Side-chain changes in a minibinder against a Bacillus Aha1-like domain

A binder at this site had to pair with an exposed strand edge, cover greasy helical surfaces and accommodate the charged residues around them. The target was the Activator of Hsp90 ATPase homologue 1/2-like C-terminal domain-containing protein from Bacillus. All structures and changes in binding were computed, with none measured.

Target sequence: MSFAIEIVIKAPMDVVCDYIIEDEKIKEWNTFMIENRYPSNIDKENPRVGDKYISVQKVGKKILEAEVEILEYDTPHIISLGSEMKQGYSAMTYMLEEDEEGTALTLISEYEPSNFYYKIMYKLTGWISRGLAMEQMERLAECVETAYHKEV

Starting 92-residue binder: RRRRRRIRVIDLDGDGDFSSAESFLFMDIFDDIMEKNDDPEDTFEEFKDEVNDYYDEFVDDDDSYFDVEEFYEEHKDEFEDALEELKKLRNQ

A model of the two together, with the target as the first chain:
């Protein structure tokens, strides 16, 4: 099941991309992120397709530790991340293109439920994630634009 | 006031919605509530309270993209049907 969010950010793609790939910059807009934990065999300065790390996030009182795999890494244009959990498989793709006003960012969400129970559960709960994702994209855009326009 | 930024949403499959790692935690929350309650109305009210409490922690003010009450009113019959099906599946 696939869903997309599109937003225009008034900054160059390289600047927008930095706020998607650099942990300290991600923390400025991603309210869920506590940290990313990288195994010793991963060079986080040179990410590669197939690299796996642990994303630690917080939602309310619940902590989520998810193993994330880099599915695509063609900066600044495409970053794709996948995670497999008991509820199913989730993939998130960031696509960046030039726009007359800056960067057109497309965020693509893909979900493969592990069974029919979670497929129904997704229909009951997915709209929450949509609303939060839209809020997160607003925060991303504001952080990037503020940082970029201070330099110019 | 930033809520007025032009964000477009596209349902690529016609019946999909956005999914992320956070969605899995909300599924767990809903599952716990469903286990405690027999009545669909009680299930929704408790889930609404959890979602609103969470949303208040992370979303500033009255321009959110998110309205729990509006969603429920628009999808009431679908909610009740889905909840009944989930309870059948839990017994498998």
């Amino acid at each position: 099941m696939s869903f997309a969010i599109e937003i225009v950010i008034k900054a160059p793609m390289d600047v927008v991309c930095d706020y998607i790939i650099e942990d300290e910059k991600i923390k400025e807009w991603n309210t869920f992120m506590i940290e990313n934990r990288y195994p010793s065999n991963i060079d986080k300065e040179n990410p590669r397709v197939g690299d796996k790390y642990i994303s630690v996030q917080k939602v309310g009182k619940k902590i989520l530790e998810a193993e994330v795999e880099i599915l695509e890494y063609d900066t600044p244009h495409i970053i794709s991340l996948g995670s497999e959990m008991k509820q199913g498989y989730s993939a998130m793709t960031y696509m960046l293109e030039e726009d007359e006003e800056g960067t057109a960012l497309t965020l693509i969400s893909e979900y493969e439920p592990s069974n029919f129970y979670y497929k129904i559960m997704y229909k009951l709960t997915g709209w929450i994630s949509r609303g939060l994702a839209m809020e997160q994209m607003e925060r991303l855009a504001e952080c990037v634009e503020t940082a970029y326009h201070k330099e110019v | 006031r930033r809520r007025r930024r032009r964000i477009r949403v596209i349902d690529l499959d016609g019946d999909g919605d956005f999914s992320s790692a956070e969605s899995f935690l909300f599924m767990d929350i809903f599952d716990d509530i469903m286990e405690k309650n027999d009545d669909p109305e009680d299930t929704f009210e408790e889930f609404k309270d959890e979602v609103n409490d969470y949303y208040d922690e992370f979303v500033d003010d009255d321009d959110s993209y998110f309205d729990v009450e509006e969603f429920y009113e628009e999808h009431k019959d679908e909610f009740e049907d889905a909840l009944e099906e989930l309870k059948k599946l839990r017994n498998q």

Each design was made from the running best, initially this binder, and compared with it. Mutations came in groups, so explanations are inferences. Throughout, mutated positions belong to the binder and their contact partners to the target.

Design 1 combined p.Arg3Asn, p.Ser19Ile, p.Glu22Tyr and p.Asp28Tyr. Arg3 had grazed Glu138, Ser19 lay against Tyr111 and Tyr122, Glu22 met Phe32 and Val59, and Asp28 bonded to Lys86 and Gln87. Predicted affinity decreased. Ile19 added Gly126 and Tyr22 reached Leu132, but Tyr28 gave up a salt bridge and hydrogen bond, a plausible cost.

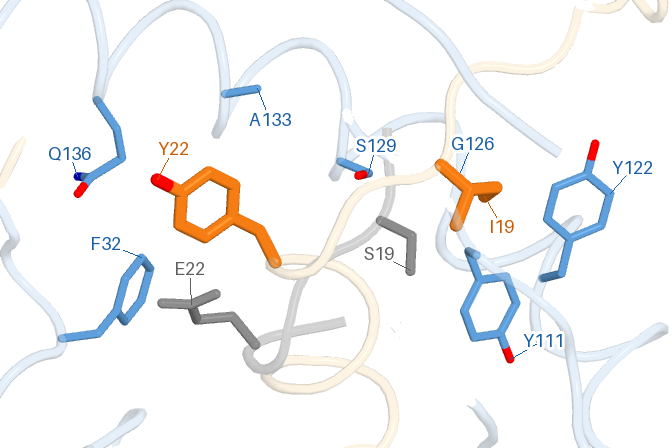
Mutations p.Ser19Ile and p.Glu22Tyr near Phe32, Tyr111 and Tyr122, with old side chains gray, new ones orange and target residues blue. Dashes in these pictures mark polar contacts in a single prediction; the description keeps to bonds found in a majority of the models.

Design 2 introduced p.Ile7Met, p.Ala21Leu, p.Glu22Gln and p.Tyr72Phe. Binder Ile7 had touched target Ile7 and Met134, Ala21 only brushed Gln57 and Leu64, Glu22 met Phe32 and Val59, and Tyr72 had no stable partner. The set was predicted to boost binding and became the running best. Flexible Met7 extended to Ile5, Met137 and Glu138, Leu21 reached Ala66, Gln22 hydrogen-bonded to Gln57, and Phe72 met Trp127. Fuller nonpolar coverage probably helped.

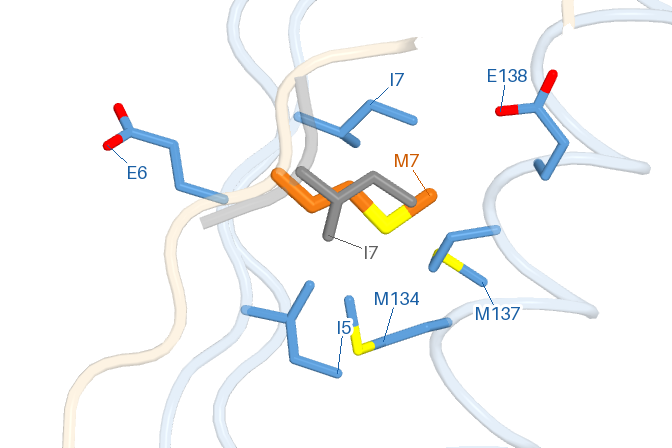
Mutation p.Ile7Met beside target Ile5, Ile7, Met134 and Met137.

Design 3 carried p.Arg6Met, p.Asp17Ser, p.Tyr54Phe and p.Leu89Gln. Arg6 had skimmed Glu6, Asp17 formed a salt bridge with Arg130, Tyr54 hydrogen-bonded to Thr31 and Gln136, and Leu89 covered Phe116 and Tyr117. It was inferior by the score. The salt bridge and both hydrogen bonds disappeared, and polar Gln89 left Tyr117, with no single loss clearly responsible.

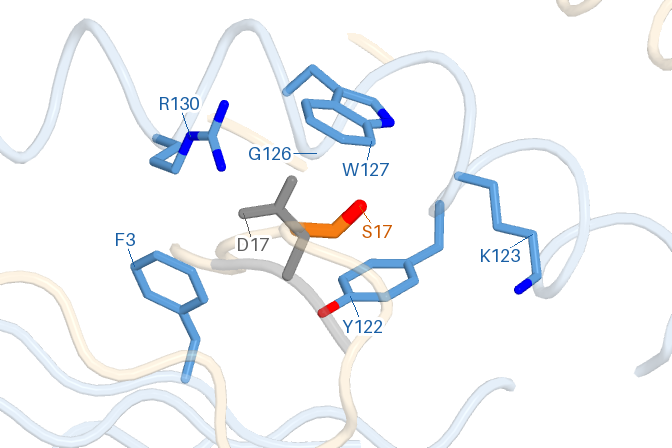
Mutation p.Asp17Ser near Tyr122, Gly126 and Arg130.

Design 4 comprised p.Met7Ile, p.Leu12Phe, p.Asp17Gly and p.Phe24Tyr. Met7 had spanned Ile5 and Met134, Leu12 lay along Ser2 to Ala4, Asp17 paired with Arg130, and Phe24 sat among Met85, Gln87, Ser90 and Tyr111. The combination was computed to be unfavorable. Phe12 matched leucine's contacts, Gly17 lost the salt bridge, and Ile7 no longer reached Ile5. Tyr24 gained hydrogen bonds to the target backbone but left Tyr111; these may not have repaid burying its hydroxyl.

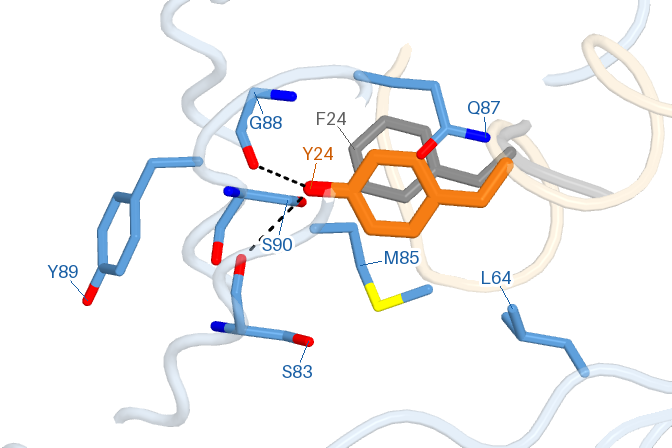
Mutation p.Phe24Tyr among Ser83, Met85, Gly88 and Ser90.

In design 5, the mutations were p.Arg5Tyr, p.Ser19Asp, p.Ser23Phe and p.Leu25Trp. Arg5 had paired with Glu138 and Glu145, Ser19 adjoined Tyr111 and Tyr122, Ser23 hydrogen-bonded to Ser129, and Leu25 nestled into the hairpin from Gln57 to Leu64. Predicted affinity decreased sharply. Tyr5 forfeited the salt bridges, Phe23 lost the Ser129 bond, and Trp25 touched less of the hairpin. Asp19 bonded to Ser90 and Ser109, but placing a charge beside Tyr111 may have been costly.

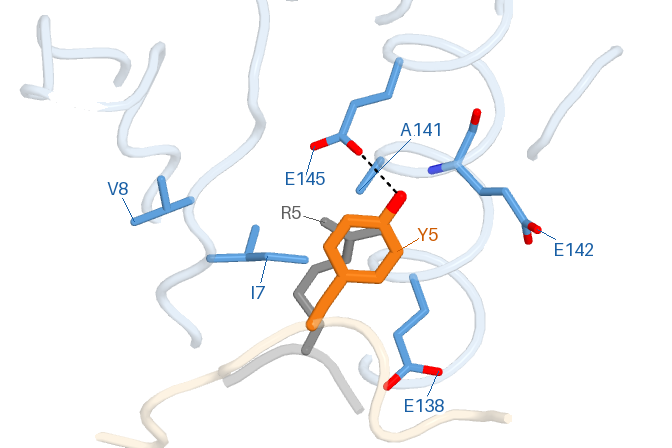
Mutation p.Arg5Tyr near Glu138, Glu142 and Glu145.

Design 6 joined p.Ile10Glu, p.Met27Phe, p.Val51Ala and p.Ala82Lys. Ile10 had paired with the Ala4 backbone, Met27 contacted Gln87, Met121 and Tyr122, Val51 touched Ile128, and Ala82 touched Leu124. These were predicted to diminish binding. Although Phe27 added Tyr118 and Lys82 added Ile120, Glu10 approached the like-charged Glu6 and Ala51 scarcely reached Ile128. Repulsion and thinner packing were likely penalties.

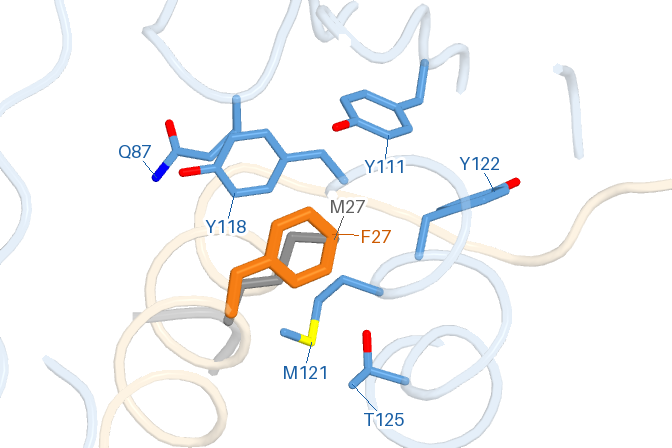
Mutation p.Met27Phe beside Tyr118, Met121 and Tyr122.

Design 7 contained p.Arg2Glu, p.Arg8Val, p.Phe24Leu and p.Phe58Met. Arg2 had brushed Glu138 and Glu142, Arg8 formed a salt bridge with Glu6, Phe24 lay between Met85 and Tyr111, and Phe58 touched Thr31. The result was inferior by the score. Leu24 lost Ser90 and Met58 shifted to Phe32 and Leu132. Val8 kept the strand pairing without the salt bridge, suggesting that positive charge suited this acidic edge.

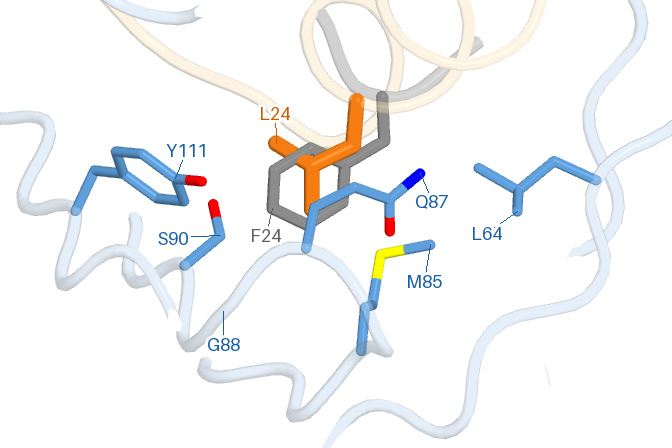
Mutation p.Phe24Leu near Met85, Gln87 and Tyr111.

Design 8 brought together p.Leu12Phe, p.Leu25Val, p.Asp32Thr and p.Tyr65Trp. Leu12 had lined the first target strand, Leu25 filled the hairpin, Asp32 paired with Lys62, and Tyr65 hydrogen-bonded to Glu138. The group was predicted to be damaging. Phe12 changed little, but shorter Val25 lost Gln57, Lys58 and Ile63, and Thr32 and Trp65 surrendered their side-chain bonds. A looser grip on the hairpin probably contributed.

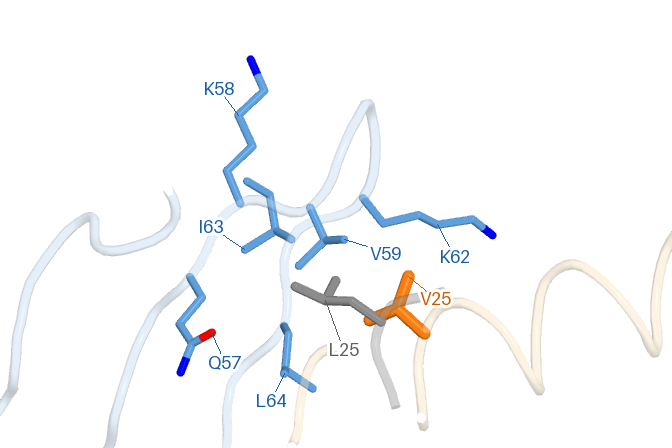
Mutation p.Leu25Val against Val59, Lys62 and Leu64.

Design 9 consisted of p.Asp17Gly, p.Phe30Leu and p.Phe71Glu. Asp17 had engaged Gly126, Trp127 and Arg130, Phe30 covered Met121 and Leu124, and Phe71 touched Trp127. Predicted affinity increased, and this became the running best. Leu30 and Glu71 kept the same partners. Gly17 dropped the salt bridge, while the backbones of binder Gly16 and Phe18 bonded to Arg130 and Gly126. Those bonds also arose in designs 3 and 4, so they alone did not explain the gain.

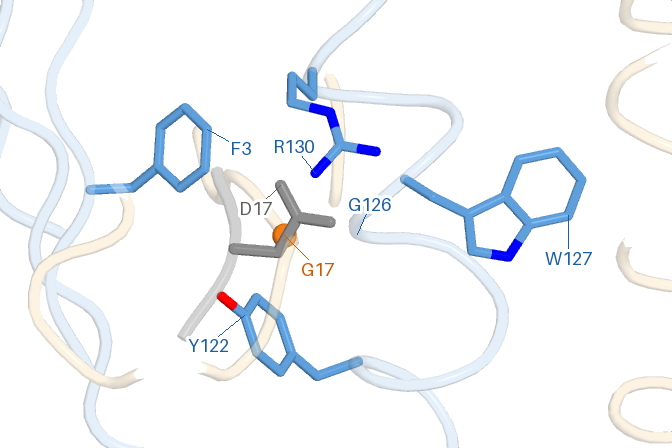
Mutation p.Asp17Gly near Gly126, Trp127 and Arg130.

Design 10 applied p.Arg5Pro, p.Phe24Val, p.Phe58Tyr and p.His75Arg. Arg5 had bridged Glu138 and Glu145, Phe24 lay between Met85 and Tyr111, Phe58 touched Thr31, and His75 touched Trp127. The mutations were predicted to be tolerated, with essentially no change, and were not retained. Pro5 disengaged and Val24 lost Ser90 and Tyr111, while Tyr58 and Arg75 kept Thr31 and Trp127, respectively. A new salt bridge from binder Arg6 to Glu145 may have compensated.

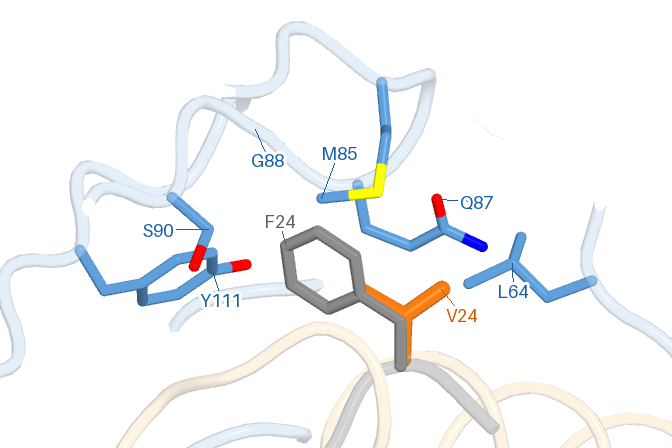
Mutation p.Phe24Val near Leu64, Met85 and Gln87.

Design 11 grouped p.Phe24Leu, p.Tyr55Leu and p.Glu71Arg. Phe24 had reached Ser90 and Tyr111, Tyr55 covered Leu132 and Glu135, and Glu71 adjoined Trp127. Binding was predicted to diminish. Leu24 lost Ser90 and Tyr111, though valine had done so without a net penalty. The likelier costs were Leu55 releasing Glu135 and Arg71 bringing positive charge near Arg130.

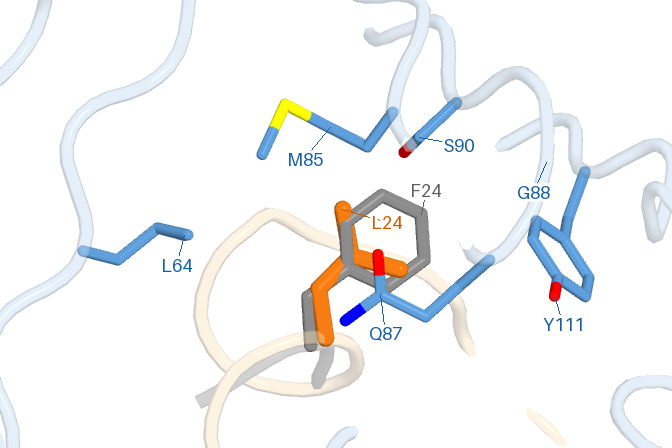
Mutation p.Phe24Leu with Met85, Ser90 and Tyr111.

Design 12 incorporated p.Arg4Asp, p.Leu12Met, p.Phe18Tyr and p.Leu25Arg. Arg4 had lacked a stable partner, Leu12 touched Ser2 and Phe3, Phe18 occupied a pocket lined by Phe3, Ile5, Met92 and Leu107, and Leu25 filled the hairpin. It was computed to be unfavorable. Met12 lost Phe3, Tyr18 lost Ile5 and Leu107, and Arg25 approached the like-charged Lys62. The greasy pocket and the hairpin both seemed ill suited to polar groups.

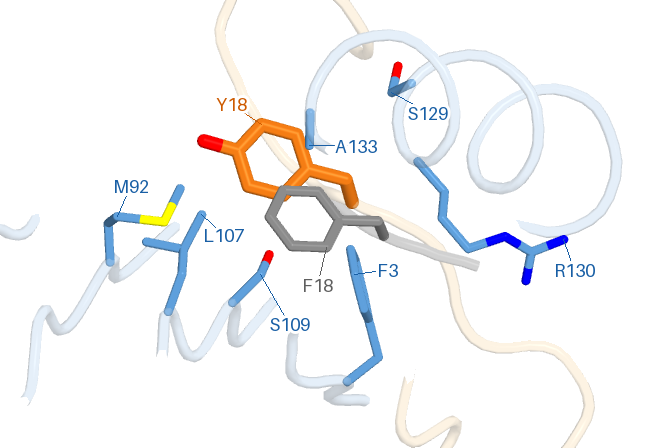
Mutation p.Phe18Tyr among Phe3, Met92, Leu107 and Ala133.

Design 13 featured p.Val9Ala, p.Ser19Pro, p.Phe24Tyr and p.Arg90Leu. Val9 had touched Phe3 and Met134, Ser19 adjoined Tyr111 and Tyr122, Phe24 lay beside Met85, and Arg90 hydrogen-bonded to Tyr117. Predicted affinity decreased. Ala9 kept its partners with less bulk, Pro19 added Glu110, and Leu90 lost the hydrogen bond. Tyr24 bonded to Gly88 and Ser90, again without an overall benefit, but the contacts identified no clear cause.

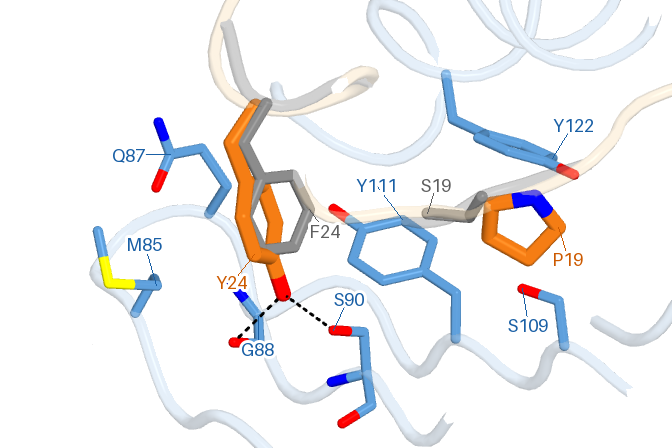
Mutations p.Phe24Tyr and p.Ser19Pro near Met85, Ser90 and Tyr111.

Design 14 united p.Arg6Gly, p.Ser19Phe, p.Leu21Gln and p.Arg90Leu. Arg6 had grazed Glu6 and Ile7, Ser19 adjoined Tyr111 and Tyr122, Leu21 touched Gln57 and Ala66, and Arg90 bonded to Tyr117. The set was predicted to be damaging. Phe19 added Ser90, and Gln21 traded Ala66 for Leu64 and a hydrogen bond to Ser83. Burying that amide, or again losing the Tyr117 bond, may have outweighed the gains.

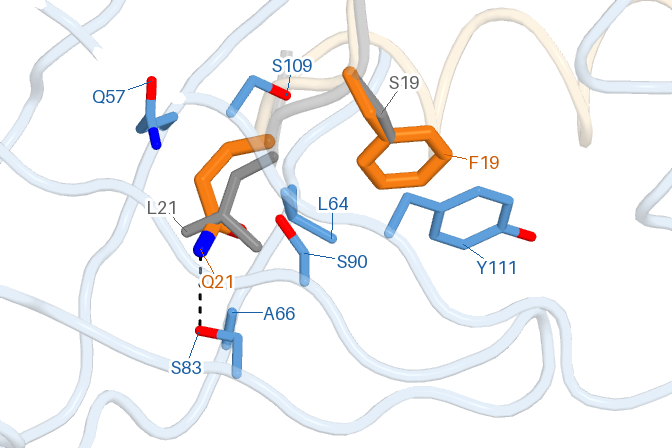
Mutations p.Leu21Gln and p.Ser19Phe near Gln57, Ser83, Ser90 and Tyr111.

Design 15 combined p.Leu12Phe, p.Ser19Phe, p.Tyr54Trp and p.His75Arg. Leu12 had touched Ser2 and Phe3, Ser19 adjoined Tyr111 and Tyr122, Tyr54 bonded to Thr31 and Gln136, and His75 touched Trp127. The mutations were predicted to be advantageous and were retained. Phe12 added Ala4, Phe19 added Ser90, Trp54 exchanged hydrogen bonds for contact with Val59 and Ile128, and Arg75 stayed on Trp127 despite nearby Arg130. Larger aromatic surfaces probably helped, although both phenylalanines had also appeared in inferior designs.

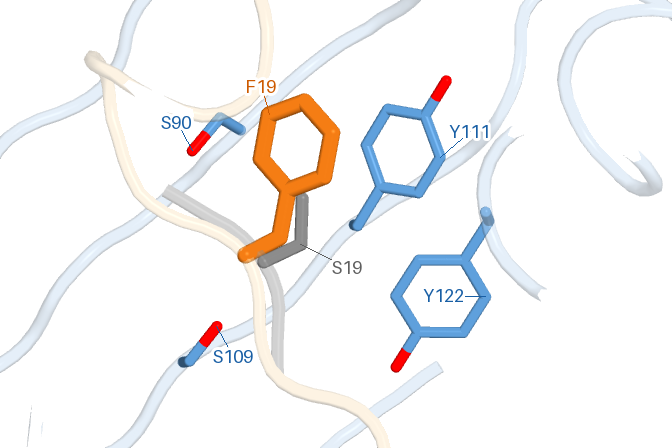
Mutation p.Ser19Phe beside Ser90, Ser109, Tyr111 and Tyr122.

Design 15, carrying the mutations of designs 2 and 9 with its own, was the overall best. It was far superior to the start by the score, with a confidently predicted interface.

Final binder sequence: RRRRRRMRVIDFDGDGGFFSLQSFLFMDILDDIMEKNDDPEDTFEEFKDEVNDWYDEFVDDDDSYFDVEEEFEERKDEFEDALEELKKLRNQ

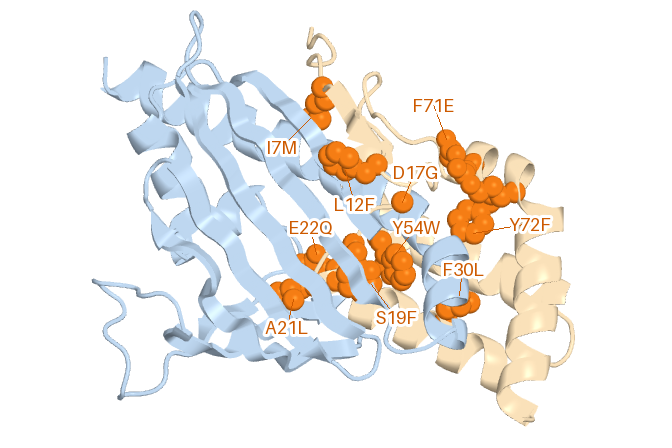
The final complex, with the target pale blue, the binder pale orange and side chains differing from the start as orange spheres.

Overall, the predictions favored a binder strand paired with target Ser2, Ala4 and Glu6, with binder Arg8 opposite that glutamate and Met7 reaching the adjacent nonpolar patch. They favored phenylalanine at binder position 18 in the hydrophobic pocket, leucine at 25 against the hairpin, and a nonpolar residue at 24, with aromatics at 12, 19, 54 and 72 in the best combination. Binder Asp28, Asp32, Ser23, Tyr65 and Arg90 supplied polar bonds that appeared worth keeping, whereas the salt bridge from Asp17 was dispensable. Changes to avoid, each seen only alongside others, included hydroxyl-bearing rings at binder positions 18 and 24, a larger, smaller or charged residue at 25, and like charges facing target Glu6 or Lys62.